Client: My target is a ubiquinol-cytochrome c chaperone domain-containing protein from Rhodospirillales.

Target sequence: MFRKFFRRDRESDAVHDLYACLVEQARKTEFYENHSVPDSLDGRFDMITLHMFLVLHRLKAEKERTEAFSQKLFDLMFYDMDLSLREMGVGDVGVGKRVKAMLQGFYGRLAAYEGALEQGDTALEDALKRNLYGTIEADEAAVQYMRNYLIQQIEYLKDQDISDIVSGKIKFRS

Starting nanobody: DVQLQASGGGSVQAGGSLRLSCVASQNIFGPLNVGWYRQVPGSQRERVALIRAGKTDYAGSVEGRFTISRDNAKNSIYLQMNNLKPEDSAVYYCRAGGILDYWGQGTQVTVSS

A model of the two together, with the target as the first chain:
């Protein structure tokens, strides 16, 4: 299974650099300590999914130039997810089923965020409640913080040169 | 289980050299963020060197003296440390990072003046 996913995986330096930056941003402690993101494997994955959405949304604006890069970025995230499940003790028998469920959740979240972005702030807050805070009742301040964060990052990434992003020089607003 | 095993530490006089090694039980140094960190008692762990598919990044205090490298065939990363100074004394840890952090157990480097 692992080798099959990495058959296409001559991972470029740029994909690795971008993914590293994305994960470091998603794992900043302030999200968990101050903004109620659950500090669990699922919560960390939901934050990585949110940041994957931010990046993929930006890359989609230049789809003709970025499709292969986007695929490699997804493949790296998938590798990390599979590795993490195995490290958490999910056995070979269960890992395939769990990976399938997480991928379905990942794509569902991407679609939900994309659709909510088109509908406005209330829809975006609802998408966050379901897809980031689905296991808790986060207060409105936490949900509004993350809505504003998402909007600010979308605008911040929009202003970055696509050539810099696909070279691995992505930046997130602090 | 992912296991990272760091080795190669020891005692050396100032100006000397050491080579640290970190061996992973699985192929994780190619696809994940990898690097070396160090920690002195009572301080936070500090980044020393990163390698990301052929690009390297060093802390200013070690640039020009330390070299990180990777051998994917051996699931290993290395840290060549030259011109060692007493302030380089620390426990050195290797790391691979993704959704989870994978840390080696550390290897002690002691530099006497």

Consultant: Every structure and binding outcome here comes from computation rather than experiment.

Client: Numbering each chain sequentially, what about L32->V + I99->Y? In CDR1, L32 grazes target D80. In CDR3, I99 nestles among target L41, I48, D80, M81 and S84, its backbone hydrogen-bonding to R27 and D80.

Consultant: The pair is strongly disfavored by the calculation, and no reliable binding mode emerges. Tyrosine may be too large for that pocket, though either substitution could be responsible.

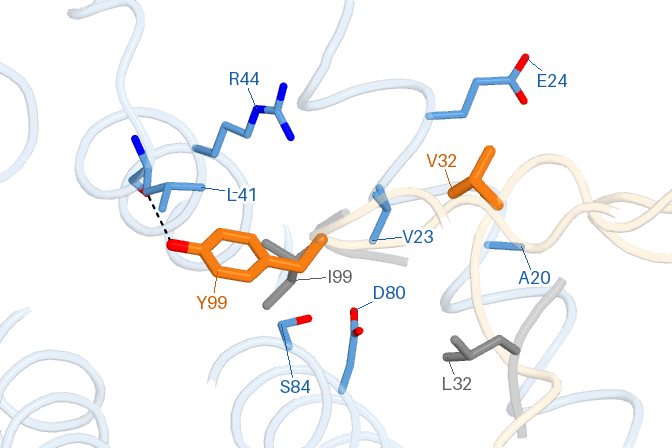
L32->V + I99->Y near target L41, R44 and D80, with old side chains gray, new ones orange and target residues blue. Only one of the repeated predictions is pictured each time, with dashes for its possible hydrogen bonds; some don't hold up in repeat predictions, and the text doesn't count them.

Client: And A53->H + D101->M? A53 in CDR2 has no lasting contact, while D101 in CDR3 forms a salt bridge with target R27.

Consultant: This ranks far worse, with an uncertain pose. Methionine cannot keep the salt bridge, a plausible cost, but histidine may contribute too.

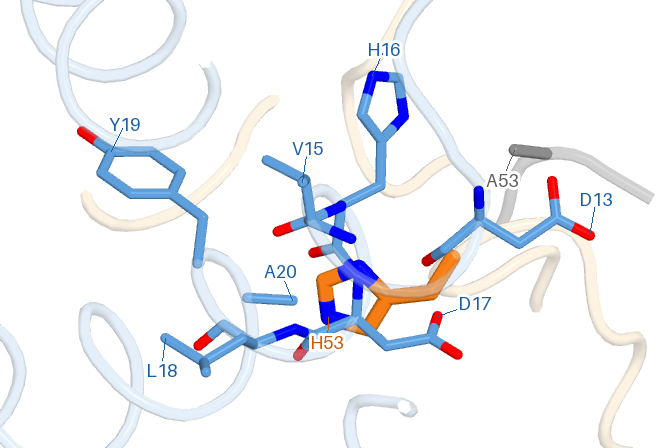
A53->H overlaid on the parent's pose, near target D13, H16 and D17.

Client: What does G30->F do? This CDR1 glycine hydrogen-bonds to target H16 through its backbone.

Consultant: It is predicted to be tolerated, ranking about level. The ring rests against H16 in place of the hydrogen bond, apparently an even trade. The parent sequence stays.

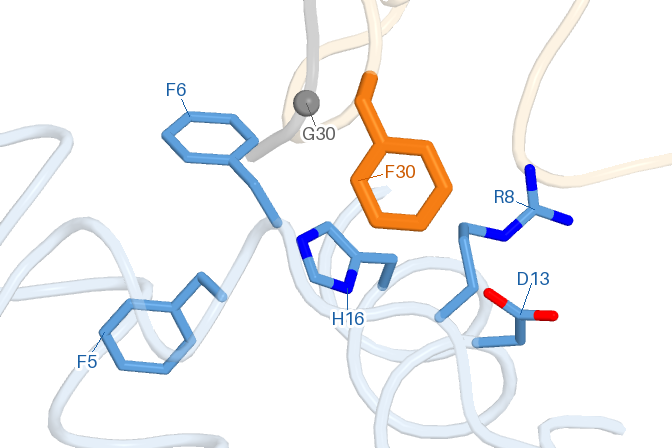
G30->F near target F6, R8 and H16.

Client: How about G30->R + A53->Y, replacing that same glycine and the uninvolved alanine?

Consultant: The predicted effect is strongly negative, and the binder has no dependable placement. Both designs with a ring at 53 fare badly, which could mean crowding, but neither isolates it.

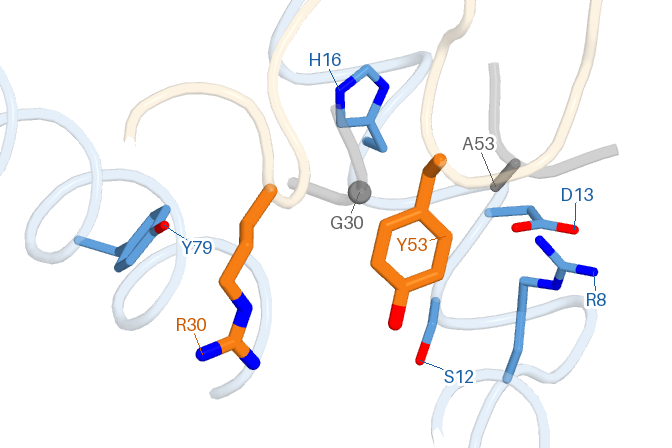
G30->R + A53->Y near target R8, D13 and H16.

Client: N33 in CDR1 lies against target A20. What about N33->Y?

Consultant: It is computed to be highly unfavorable, leaving the pose unresolved. A close approach to the helix at A20 probably leaves no room for tyrosine.

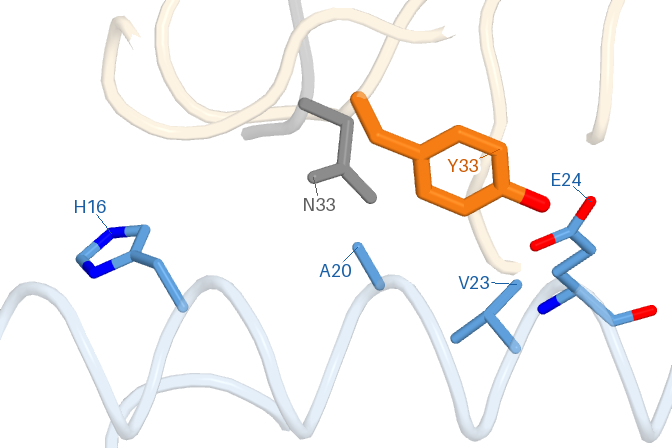
N33->Y near target A20, V23 and E24.

Client: And G30->A + P31->L? Next to the glycine at target H16, P31 leans on target L76 and Y79.

Consultant: That ranks worse, without a trustworthy pose. Proline may hold CDR1 in shape, although its role cannot be separated from the change at 30.

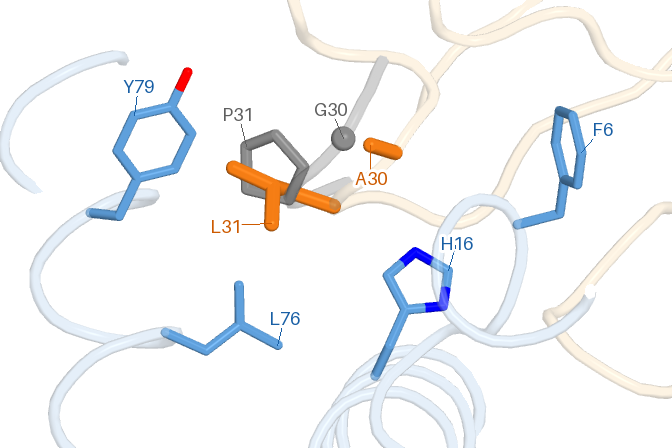
G30->A + P31->L near target H16, L76 and Y79.

Client: R52 in CDR2 makes a salt bridge with target E24. How does R52->I fare?

Consultant: It is predicted to be severely damaging, and no convincing complex forms. Isoleucine likely suits this acidic stretch poorly, being short, branched and uncharged.

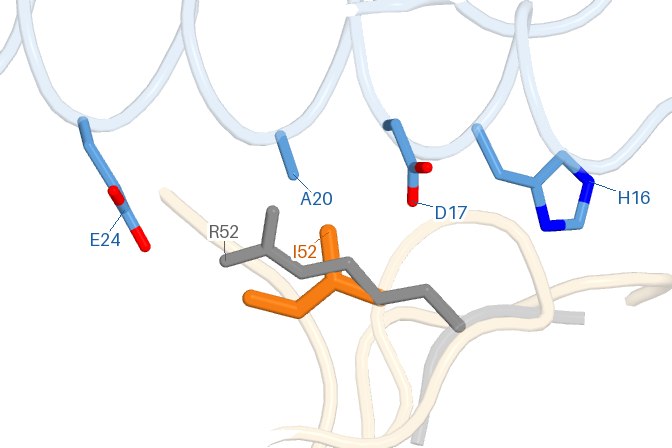
R52->I overlaid on the parent's pose, near target D17, A20 and E24.

Client: What about L100->M in CDR3, where leucine touches target S84 and E87?

Consultant: The predicted effect is neutral, so the parent sequence stands. Methionine keeps those contacts and reaches target M88, but binder I99 loses its hydrogen bond to target R27, perhaps cancelling the gain.

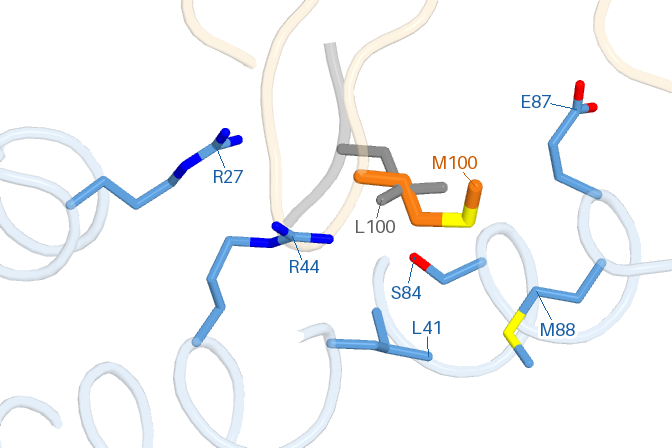
L100->M near target S84, E87 and M88.

Client: And L32->R, replacing the leucine that brushes target D80?

Consultant: This is favored by the calculation and becomes the parent sequence. Arginine forms salt bridges with target D80 and E87 and a hydrogen bond with S84. Matching this acidic helix face seems to outweigh the backbone hydrogen bonds lost from binder V2 and N27.

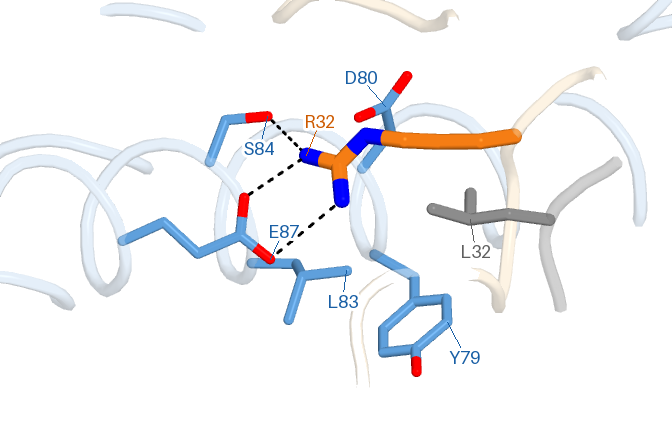
L32->R near target D80, S84 and E87.

Client: On that background, what about G30->F + G97->A? G30 still bonds to target H16, and G97 in CDR3 skims target V23.

Consultant: The pair is predicted to be advantageous and is carried forward. F30 now lies against target H16, L76 and Y79, while A97 remains marginal at V23. Binder N33 also gains a hydrogen bond to the backbone of target A20. G30->F was neutral earlier, so its broader packing may depend on R32 or A97, and neither new substitution can take sole credit.

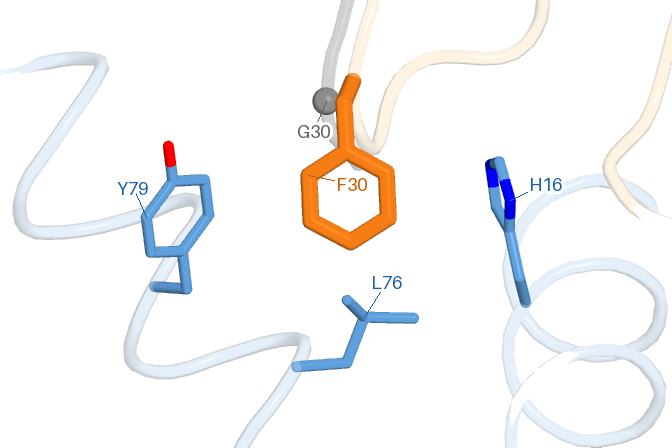
G30->F near target H16, L76 and Y79.

Client: How about G98->E + I99->Q? G98 in CDR3 lightly touches target V23, I48 and D80. I99 contacts target F45, D80, M81 and S84, with a backbone bond to D80.

Consultant: This design ranks far worse and has no settled pose. Burying polar groups in a largely hydrophobic pocket is probably costly, and target D80 could repel the glutamate.

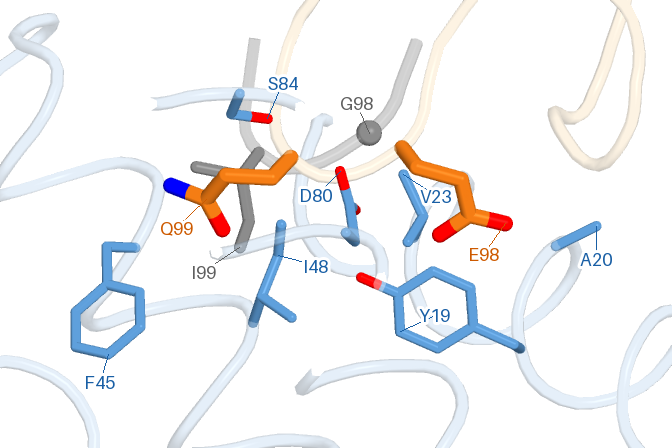
G98->E + I99->Q overlaid on the parent's pose, near target V23, F45, I48 and D80.

Client: And G54->S + L100->M? The backbone of G54 in CDR2 hydrogen-bonds to target D17, and L100 now meets target S84 and M88.

Consultant: The predicted effect is positive, making this the parent sequence. Serine keeps the backbone bond and adds a side-chain bond to D17. M100 retains leucine's partners, and binder I99 gains a backbone bond to target R44. Serine is a plausible contributor, since L100->M was neutral before, but it is not tested alone.

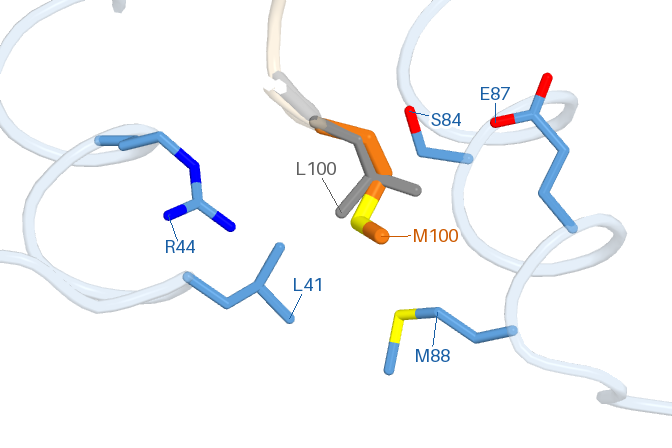
L100->M near target S84, E87 and M88.

Client: What about I99->L? Isoleucine now sits against target D80, M81 and S84, with backbone bonds to R44 and D80.

Consultant: It is disfavored by the calculation. Leucine keeps those bonds and reaches target L41, R44 and F45, while losing the packing against D80. The contacts don't readily explain the drop; isoleucine's branching near the backbone may suit the loop better.

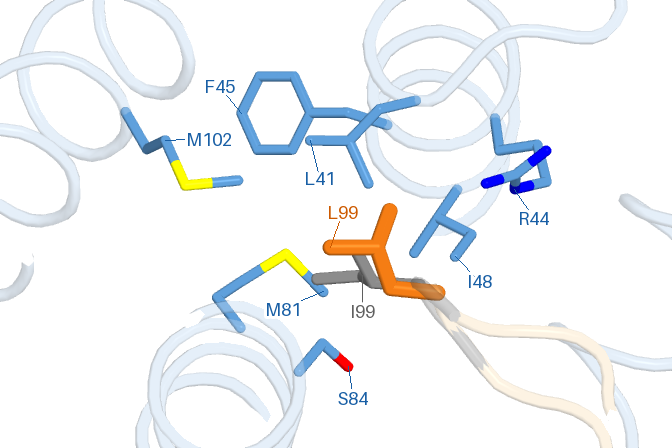
I99->L near target L41, R44, F45 and M81.

Client: Suppose it is V34->A + I99->L, with the same isoleucine replaced and a CDR1 valine that makes no steady target contact?

Consultant: That is computed to be very unfavorable, a larger drop than with leucine alone. A34 stays off the target, yet L99 lacks the bond to target D80, binder F30 leaves target L76, and binder P31 loses its backbone bond to target H16. Valine probably supports the loops from inside the nanobody.

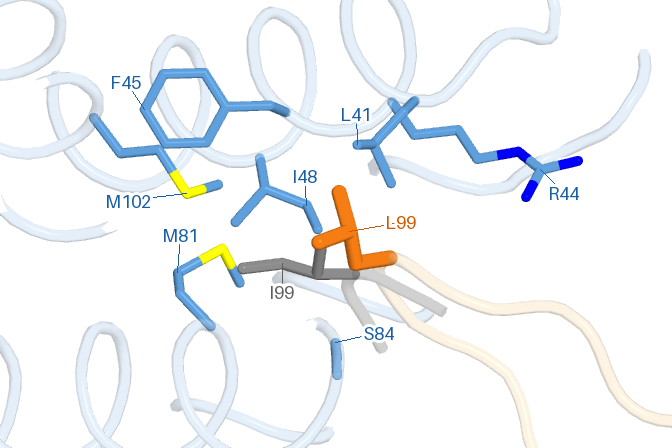
I99->L near target R44, F45 and M81.

Client: And I28->M + I99->L? Here the other residue is I28 in CDR1, just within reach of target E87.

Consultant: It ranks worse. M28 remains peripheral, L99 sits as it does alone, and binder R32 loses its salt bridge to target D80. Methionine appears to offer nothing that offsets leucine.

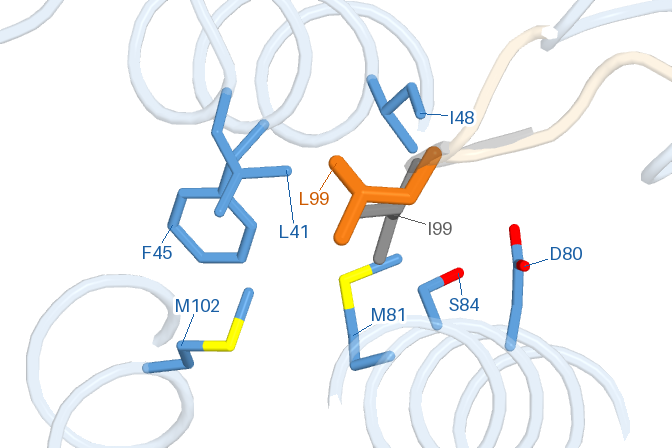
I99->L near target F45, D80 and M81.

Client: What about F30->L + I99->E? F30 currently touches target F6, H16, L76 and Y79, and I99 occupies its pocket by target M81.

Consultant: The pair is predicted to be heavily damaging. L30 retains only H16, while E99 brings a negative charge close to target D80 and loses the backbone bond to R44. Reduced packing and charge repulsion may both contribute.

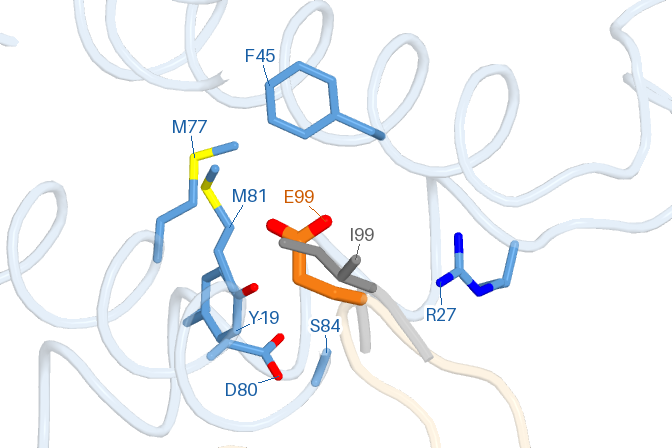
I99->E near target F45, D80 and M81.

Client: How does G98->A fare? The glycine has glancing contacts with target V23, R44, I48 and D80.

Consultant: The predicted effect is negative. A98 gains a backbone bond to target R27, but neighboring I99 shifts toward target L41 and F45, giving up its bond and packing with D80. Even a methyl group seems enough to displace the loop.

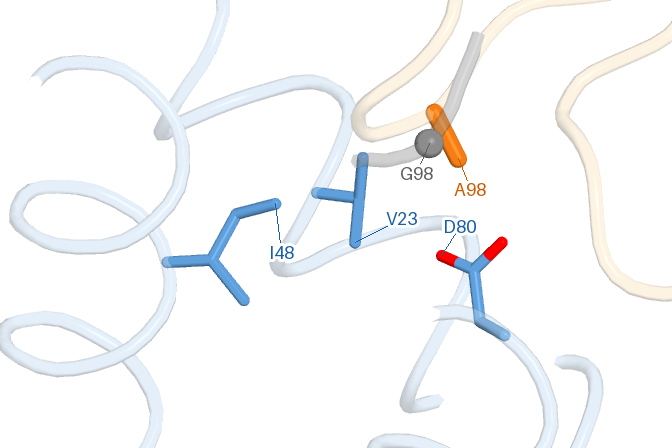
G98->A near target V23, I48 and D80.

Client: And R52->K? The arginine lies along target A20 and pairs with E24.

Consultant: It is predicted to be tolerated, with essentially no change in rank, so the parent sequence is kept. Lysine holds the A20 contact without the salt bridge. Given isoleucine's result, a long, positive side chain may matter more than that particular pairing.

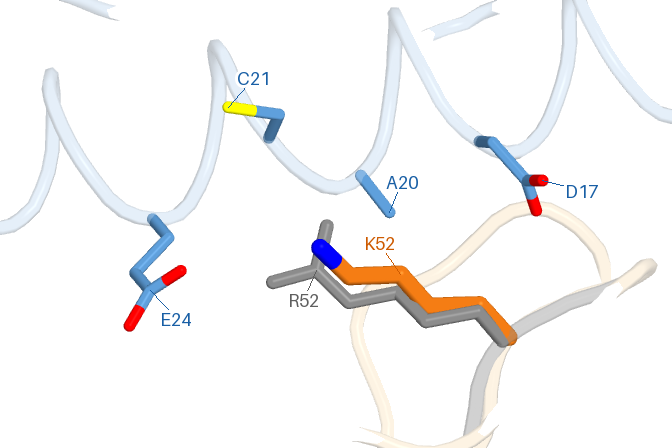
R52->K near target D17, A20 and E24.

Client: Which design is best overall?

Consultant: The one carrying G30->F + L32->R + G54->S + G97->A + L100->M. It ranks far better than the start, and its interface is predicted with confidence.

Final sequence: DVQLQASGGGSVQAGGSLRLSCVASQNIFFPRNVGWYRQVPGSQRERVALIRASKTDYAGSVEGRFTISRDNAKNSIYLQMNNLKPEDSAVYYCRAAGIMDYWGQGTQVTVSS

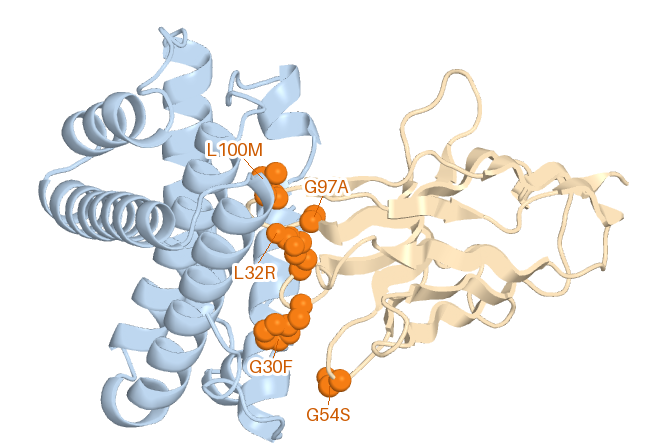
The whole final complex, with the target pale blue, the binder pale orange and side chains that differ from the start as orange spheres.

Client: So what does this target want from a binder?

Consultant: The predictions favor isoleucine at binder position 99, beside target M81, with glycine at 98 so the loop can hydrogen-bond to target R44 and D80. They also favor positive charge facing the target's acidic patches: arginine at 32 for D80 and E87, the only substitution that helps on its own, and arginine or lysine at 52 near E24.

Around these, the best modelled interface uses binder F30 and P31 to cover target H16, L76 and Y79, a compact N33 at target A20, S54 to hydrogen-bond with target D17, and D101 to pair with target R27. Leucine or methionine at 100 can cover target S84 and M88. The support for 30, 31, 54 and 101 is less direct, since it comes from combined substitutions.

The calculations argue against tyrosine at 33, isoleucine at 52, alanine at 98 or 34, and even the conservative leucine at 99. Designs with polar or aromatic residues at 99, or rings at 53, also rank poorly, though always alongside another substitution. Extra contacts are not enough by themselves: what the predictions favor is matching charge and shape while keeping the loops seated.